The target is a DUF6978 family protein from Paenibacillus.

Target sequence: MLSQDEVDYLLSLIKILTDSKGIKLPIPGESLELQLHGKDDREKFIIDVNRKGTINVKKCTFQTRHQKSIVLLRLDLSGSPHRNPNGDVIQCPHLHIFKEGYGTSWAYPIDDKIFSDVDNLAQALKDFLLYNHVEEPYPAIMQIQTLI

Starting antibody Fv, with VH and VL each numbered sequentially: VH: EVQLQESGPSLVKPSQTLSLTCSVTGDIFTDYHLSWIRKFPGNKLEYMGYITLIGITYYHPSLKSRISITRDTSKNQHYLQLSSVTTEDTATYYCANYPLFYWGEGTLVTVSA VL: DIVLTQSPATLSVTPGDSVSLSCRASQSISDYLHWYQQKSHESPRLLIKYATTLLSGIPSRFSGSGSGTDFTLSINSVETEDFGMYFCQQSYTRPRTFGGGTKLEIK

Predicted starting complex, target first:
């Protein structure tokens, strides 16, 4: 179990996307993993782009995991409200942040200066990468339109 | 809402060290990297560098030999030191979060004999 | 270092006019171009990130376009509160650099 000091270090670490190729955003029902390493060249991270749950076509979750699959951050762009441990209900979009002893059970309203266009998934992903201190520039982020 | 405020002396003599403090208040439930930017007379802006919560820094290469950015997390304060100043360092100095969403009010520092 | 060249240096307009401000990069920076406004006696304010994305709370009369080397900030129907300096800034490569600014002033 990570201490809060260890998580704060991991969240603050400058991260580098391992693959420089373009990012194709998943369609509803799919997911994508982005591989990252810390600039310290020791820590490894995964950013999940999850669109599983085909019932809500707007549902999308971004989350940052440390290499042991410990979730550090989760951004829920849409979906059900979240009840915090203190009983408060936080509407989507909201940001879960790891807290020692709680995992990601605490959620907060997003800062709309940082996450300024939650309906634009490509922009929301760029904002999430920047929030995680991922070094720019990022690969091109594409949303593929499926024709048929 | 995050609020930032610079403070420090408005006049510094050549060859001395310029020292500024940035105080951060407001709703900061995630770590922000703190940046320093300066605006010269004539409206040229320069990104000087930043510091993370855990003390990792990045400095503009032209300033690297003279600049030091430090922090005191217990006070929610960050500090800029720029050594061996000349009149060319006269500027308005801003602290801002990284990436530059929130800016302080700025403080004019004049370097003159 | 990536040089950002803003033009014109000064733009004199009457409220209600529509204007376009130019920023050109010395090499391609994709869409890693950000626009700031600085009014007299105020700090800079981020208006547009990544060439086209308007920040929350910025009036919709502001818009951004362009990619690669040529970028434009447009203001549809300038209001009296819009006068001031406008700066572009790139985050494509280090060091991060700003353009020289465009002053938007009343005619």

Every structure and every effect on binding described here is a computed prediction rather than a measurement.

The first round makes VH I54G in CDR-H2, and predicted affinity rises relative to the starting design. The isoleucine packs against target Y9; glycine gives that up and hydrogen-bonds through its backbone to target S12, on the same helix. A closer approach of the main chain may explain the gain. This variant becomes the template.

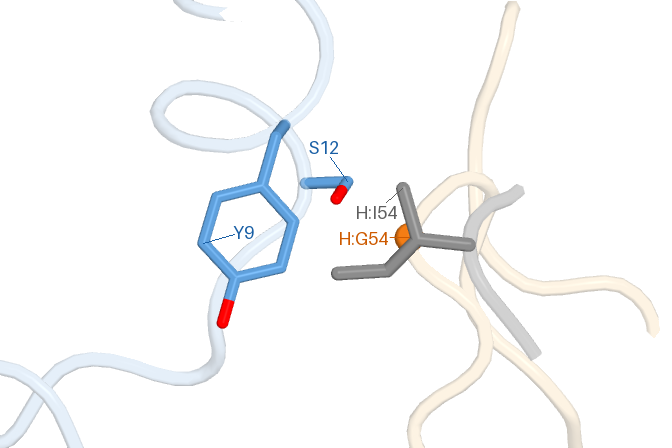
VH I54G beside target Y9 and S12, with the old side chain gray, the new one orange and target residues blue. Dashes in these pictures mark polar contacts in a single prediction; some don't hold up in repeat predictions, and the text doesn't count them.

With VH H33Y in CDR-H1 and VL K49G in the framework, the modelled hold on the target loosens drastically, and no reliable complex emerges. In the template, VH H33 packs and hydrogen-bonds with target H133, while VL K49 pairs with target D127 and hydrogen-bonds to S116 and the I114 backbone. Tyrosine may crowd the first site and glycine may leave the second empty, but the effects cannot be separated. Both mutations are dropped.

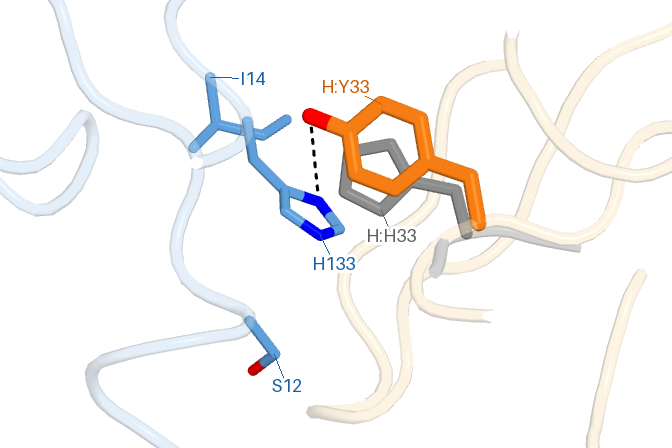
VH H33Y with target S12, I14 and H133.

Carrying VH H33L and, in CDR-L3, VL R94K, the binder is predicted to bind better than the template. Leucine keeps the packing on target H133 without the hydrogen bond, so that bond appears dispensable. Lysine, like the arginine before it, forms a salt bridge with target E135 while sitting near the like charge of K39. The contacts do not explain the gain or assign it to either mutation. Both enter the template.

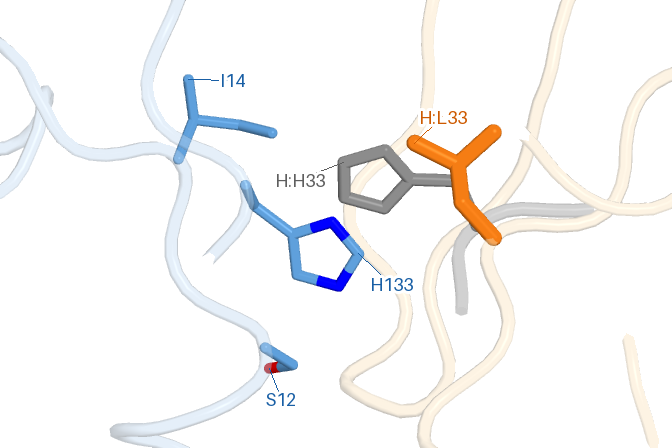
VH H33L with target S12, I14 and H133.

For VL Y32R in CDR-L1, computed affinity falls steeply, and the binder no longer docks convincingly. The tyrosine lies against target E136 and P137 and hydrogen-bonds to the Y138 backbone. Arginine could in principle pair with the glutamate, but this loop seems to need the flat ring and its hydroxyl. The tyrosine stays.

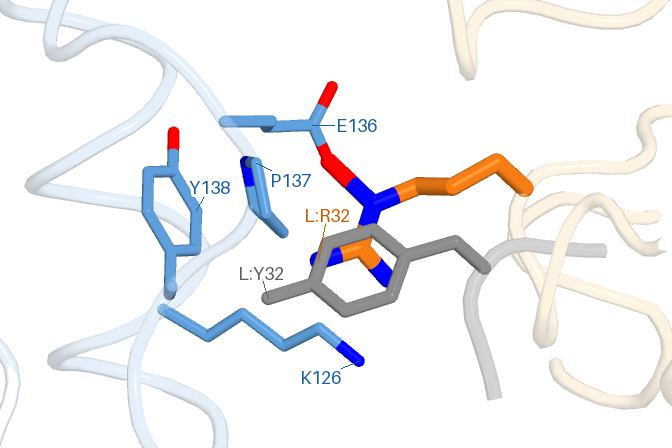
VL Y32R with target K126, E136, P137 and Y138.

Once VH P99G is introduced in CDR-H3, the predicted hold tightens. Proline packs on target L130, which glycine only grazes, and contacts shift well beyond the mutation. VH Y32 now meets target D8, VH L33 reaches I14, and VH I56 reaches D40. Meanwhile VH G54 loses its bond to target S12, VH F101 leaves K113, and VL R96 loses its salt bridge with E136. A smaller, more flexible residue probably lets the binder settle differently. The glycine joins the template.

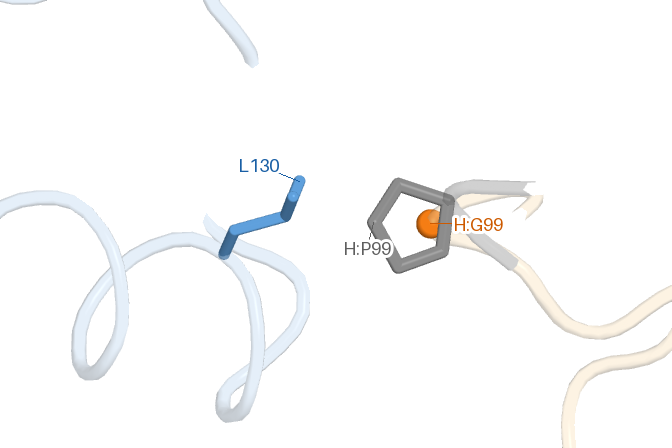
VH P99G next to target L130.

With VH I56V in CDR-H2, the binder is expected to bind much like the template. Valine packs on target D40 as isoleucine does, so the extra carbon seems unimportant. Elsewhere VH F29 picks up target L11 and L73, and VH D31 loses a hydrogen bond to H133. The template keeps its isoleucine.

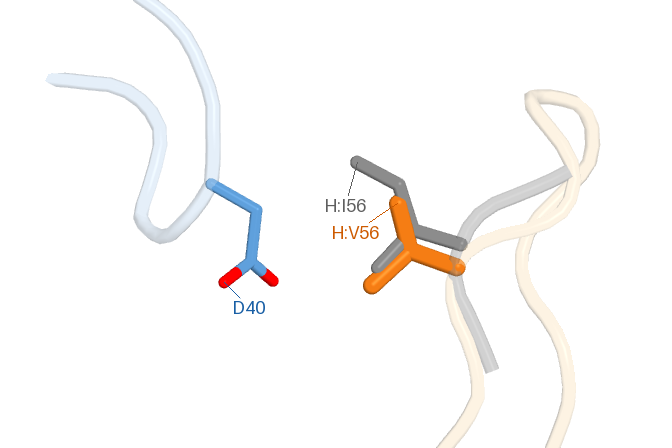
VH I56V next to target D40.

For the variant combining VH T30S in CDR-H1 with VH F101Y in CDR-H3, predicted affinity stays level. Serine gives up the threonine's packing on target L11, while tyrosine keeps the ring against target I114 and L130 and adds K113. Nearby, VH Y102 gains packing on target D111 and VH Y32 leaves D8. The mutations may be individually harmless or may cancel, and neither is kept.

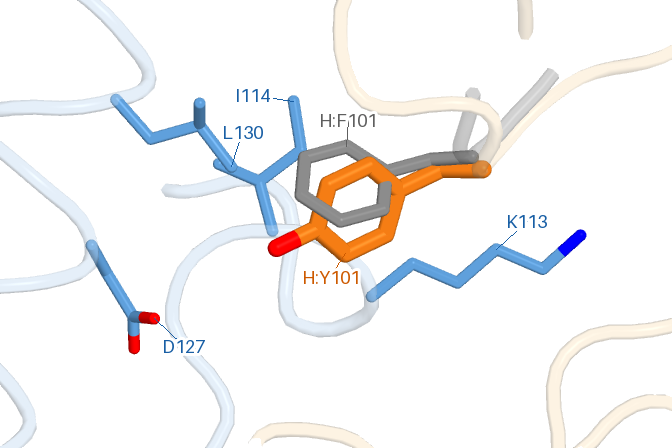
VH F101Y with target K113, I114, D127 and L130.

With VL S91R in CDR-L3, the modelled grip holds steady. Serine hydrogen-bonds to target E136; arginine forms a salt bridge with it and packs on both E136 and L130. The cost of desolvating and ordering a long charged side chain may offset those additions. The template is unchanged.

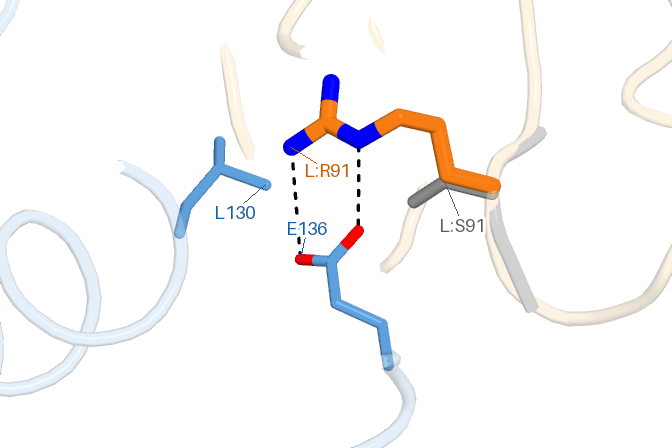
VL S91R with target L130 and E136.

Carrying VH G54E and, in CDR-L3, VL Y92L, the binder is predicted to bind far worse than the template. Glutamate packs on target Y9 and hydrogen-bonds to S12, both of which glycine now only brushes, and leucine retains the tyrosine's contact with target P137. VH D31 loses target H133 and VH I56 loses D40, but the contacts hardly explain so large a drop. An acid near target D5 and D8 could be unfavorable, as could losing the ring on P137. Both mutations are discarded.

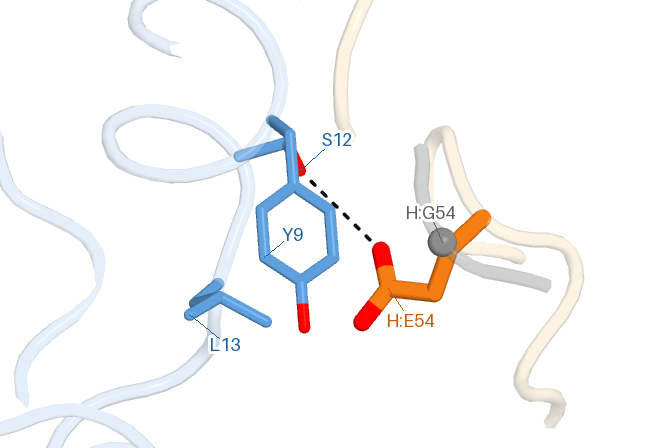
VH G54E with target Y9, S12 and L13.

For VH G54Y, computed affinity stays about level. Tyrosine packs on target Y9 and hydrogen-bonds to the D5 backbone, while the same VH D31 and VH I56 contacts disappear. Those losses, or bulk at this position, are therefore unlikely to account alone for the previous round. Glycine remains in the template.

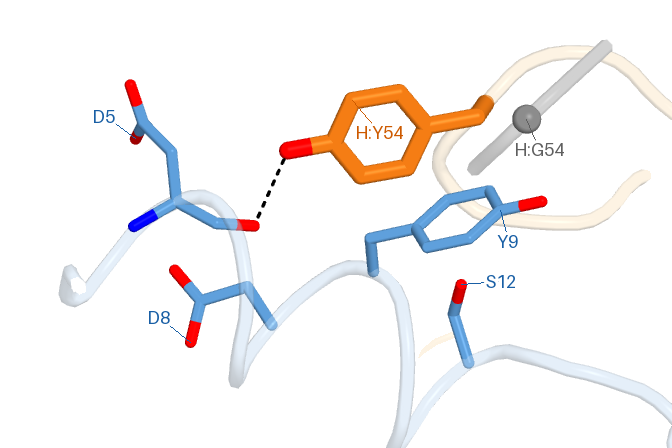
VH G54Y with target D5, D8, Y9 and S12.

With VH Y32D in CDR-H1, the predicted hold loosens. Tyrosine packs on target D8, whereas aspartate makes no lasting contact. Lost packing and repulsion between the acids are both plausible causes, and the mutation is dropped.

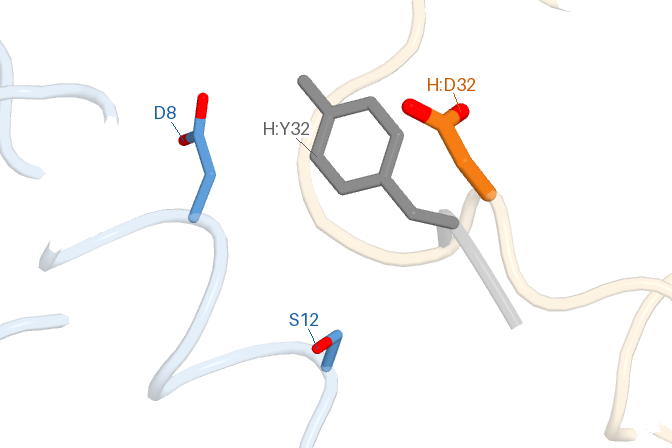
VH Y32D with target D8 and S12.

Carrying VL K49H in the framework and VL S56H in CDR-L2, the binder is expected to bind like the template. VL H56 reproduces the serine's packing and hydrogen bond with target D112. VL H49 gives up the lysine's polar network and merely skims target D127 and L130, while VH F101 and VH Y102 gain packing on K113 and D111, respectively. The network thus looks replaceable, at least in this combination, and its loss may not by itself explain the second round. Neither histidine is adopted.

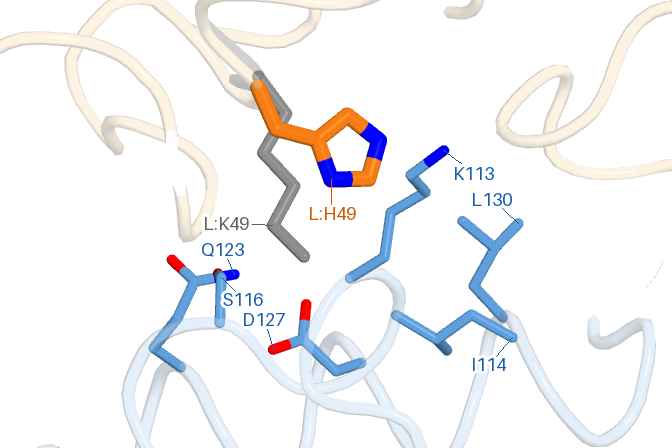
VL K49H with target K113, I114, S116, Q123, D127 and L130.

For VL T53H in CDR-L2, predicted affinity is essentially unchanged. Threonine packs and hydrogen-bonds with target Q123; histidine keeps the packing, adds D117 and moves its hydrogen bond to S116. This looks like an even trade of polar partners, and the threonine stays.

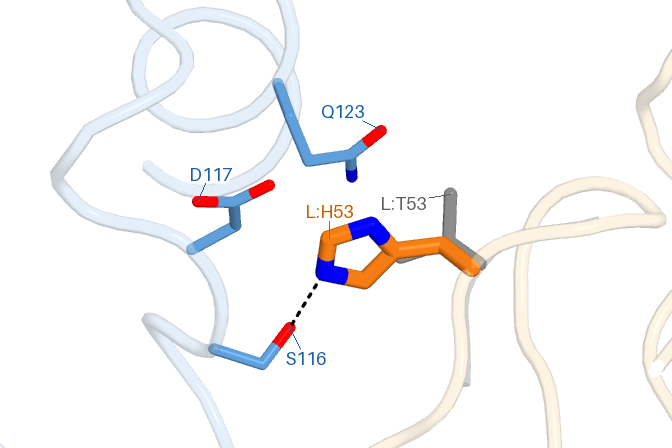
VL T53H with target S116, D117 and Q123.

With VH G99W, the modelled hold weakens. Where glycine scarcely reaches the target, tryptophan packs on I114, L130, Y131 and H133 and hydrogen-bonds to the L130 backbone. However, VH Y98 and VH F101 both lose target L130, suggesting that the indole displaces neighbors that fit it better. The template retains glycine.

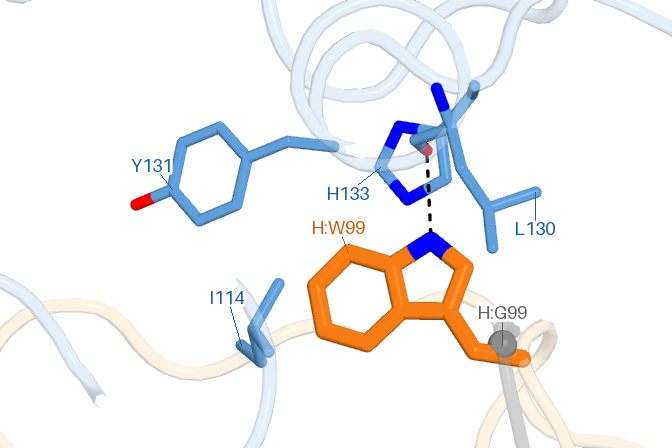
VH G99W with target I114, L130, Y131 and H133.

Carrying VH Y98L in CDR-H3, the binder is predicted to bind worse than the template. Tyrosine spans target I14, L130 and H133, while leucine reaches only H133. VH T52 picks up target I14, but VH D31 loses its bond to H133. The shorter side chain apparently cannot cover this patch, so the tyrosine stays.

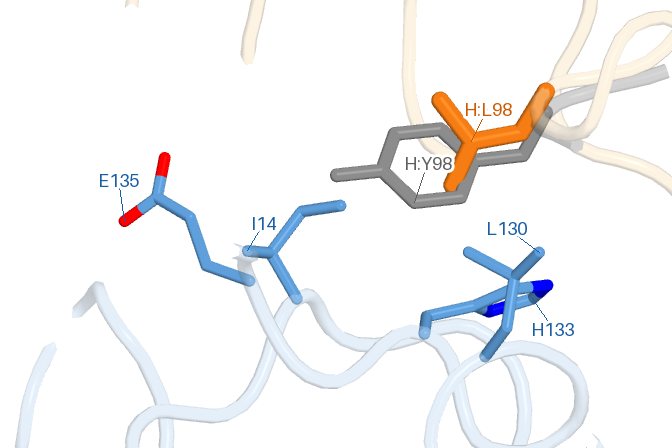
VH Y98L with target I14, L130, H133 and E135.

The best design overall is the template from round five, carrying VH H33L, I54G and P99G with VL R94K. Its interface is confidently modelled, and it is predicted to bind far better than the starting design.

Final sequences: VH: EVQLQESGPSLVKPSQTLSLTCSVTGDIFTDYLLSWIRKFPGNKLEYMGYITLGGITYYHPSLKSRISITRDTSKNQHYLQLSSVTTEDTATYYCANYGLFYWGEGTLVTVSA VL: DIVLTQSPATLSVTPGDSVSLSCRASQSISDYLHWYQQKSHESPRLLIKYATTLLSGIPSRFSGSGSGTDFTLSINSVETEDFGMYFCQQSYTKPRTFGGGTKLEIK

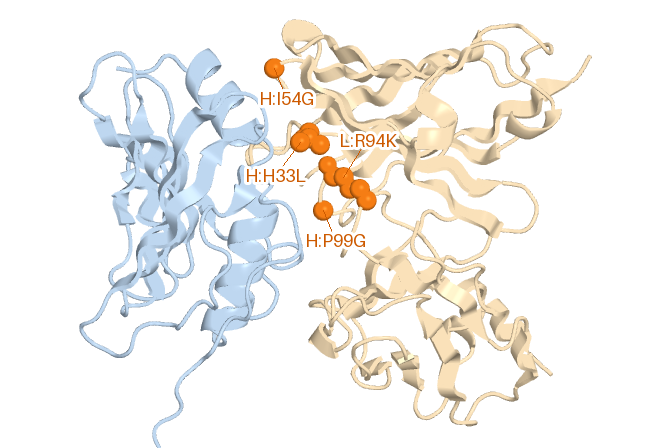
The final complex, with the target pale blue, the binder pale orange and side chains that differ from the start as orange spheres.

For this target, the predictions favor aromatic rings at VH 98 and VH 101 around target L130, a small glycine at VH 99, and tyrosine at VL 32 along the E136 to Y138 loop. They also favor tyrosine at VH 32 against target D8, and leucine at VH 33 on I14 and H133 together with lysine at VL 94 beside E135. At VH 54, glycine or tyrosine serves. VH 56 accepts either branched residue tried, and VL 53 and VL 91 tolerate other polar side chains without predicted benefit.

The predictions argue against tryptophan at VH 99, leucine at VH 98, arginine at VL 32 and aspartate at VH 32. They also disfavor VH H33Y with VL K49G, and VH G54E with VL Y92L, though only as pairs. Throughout, they favor keeping the existing aromatic packing intact over simply adding contacts.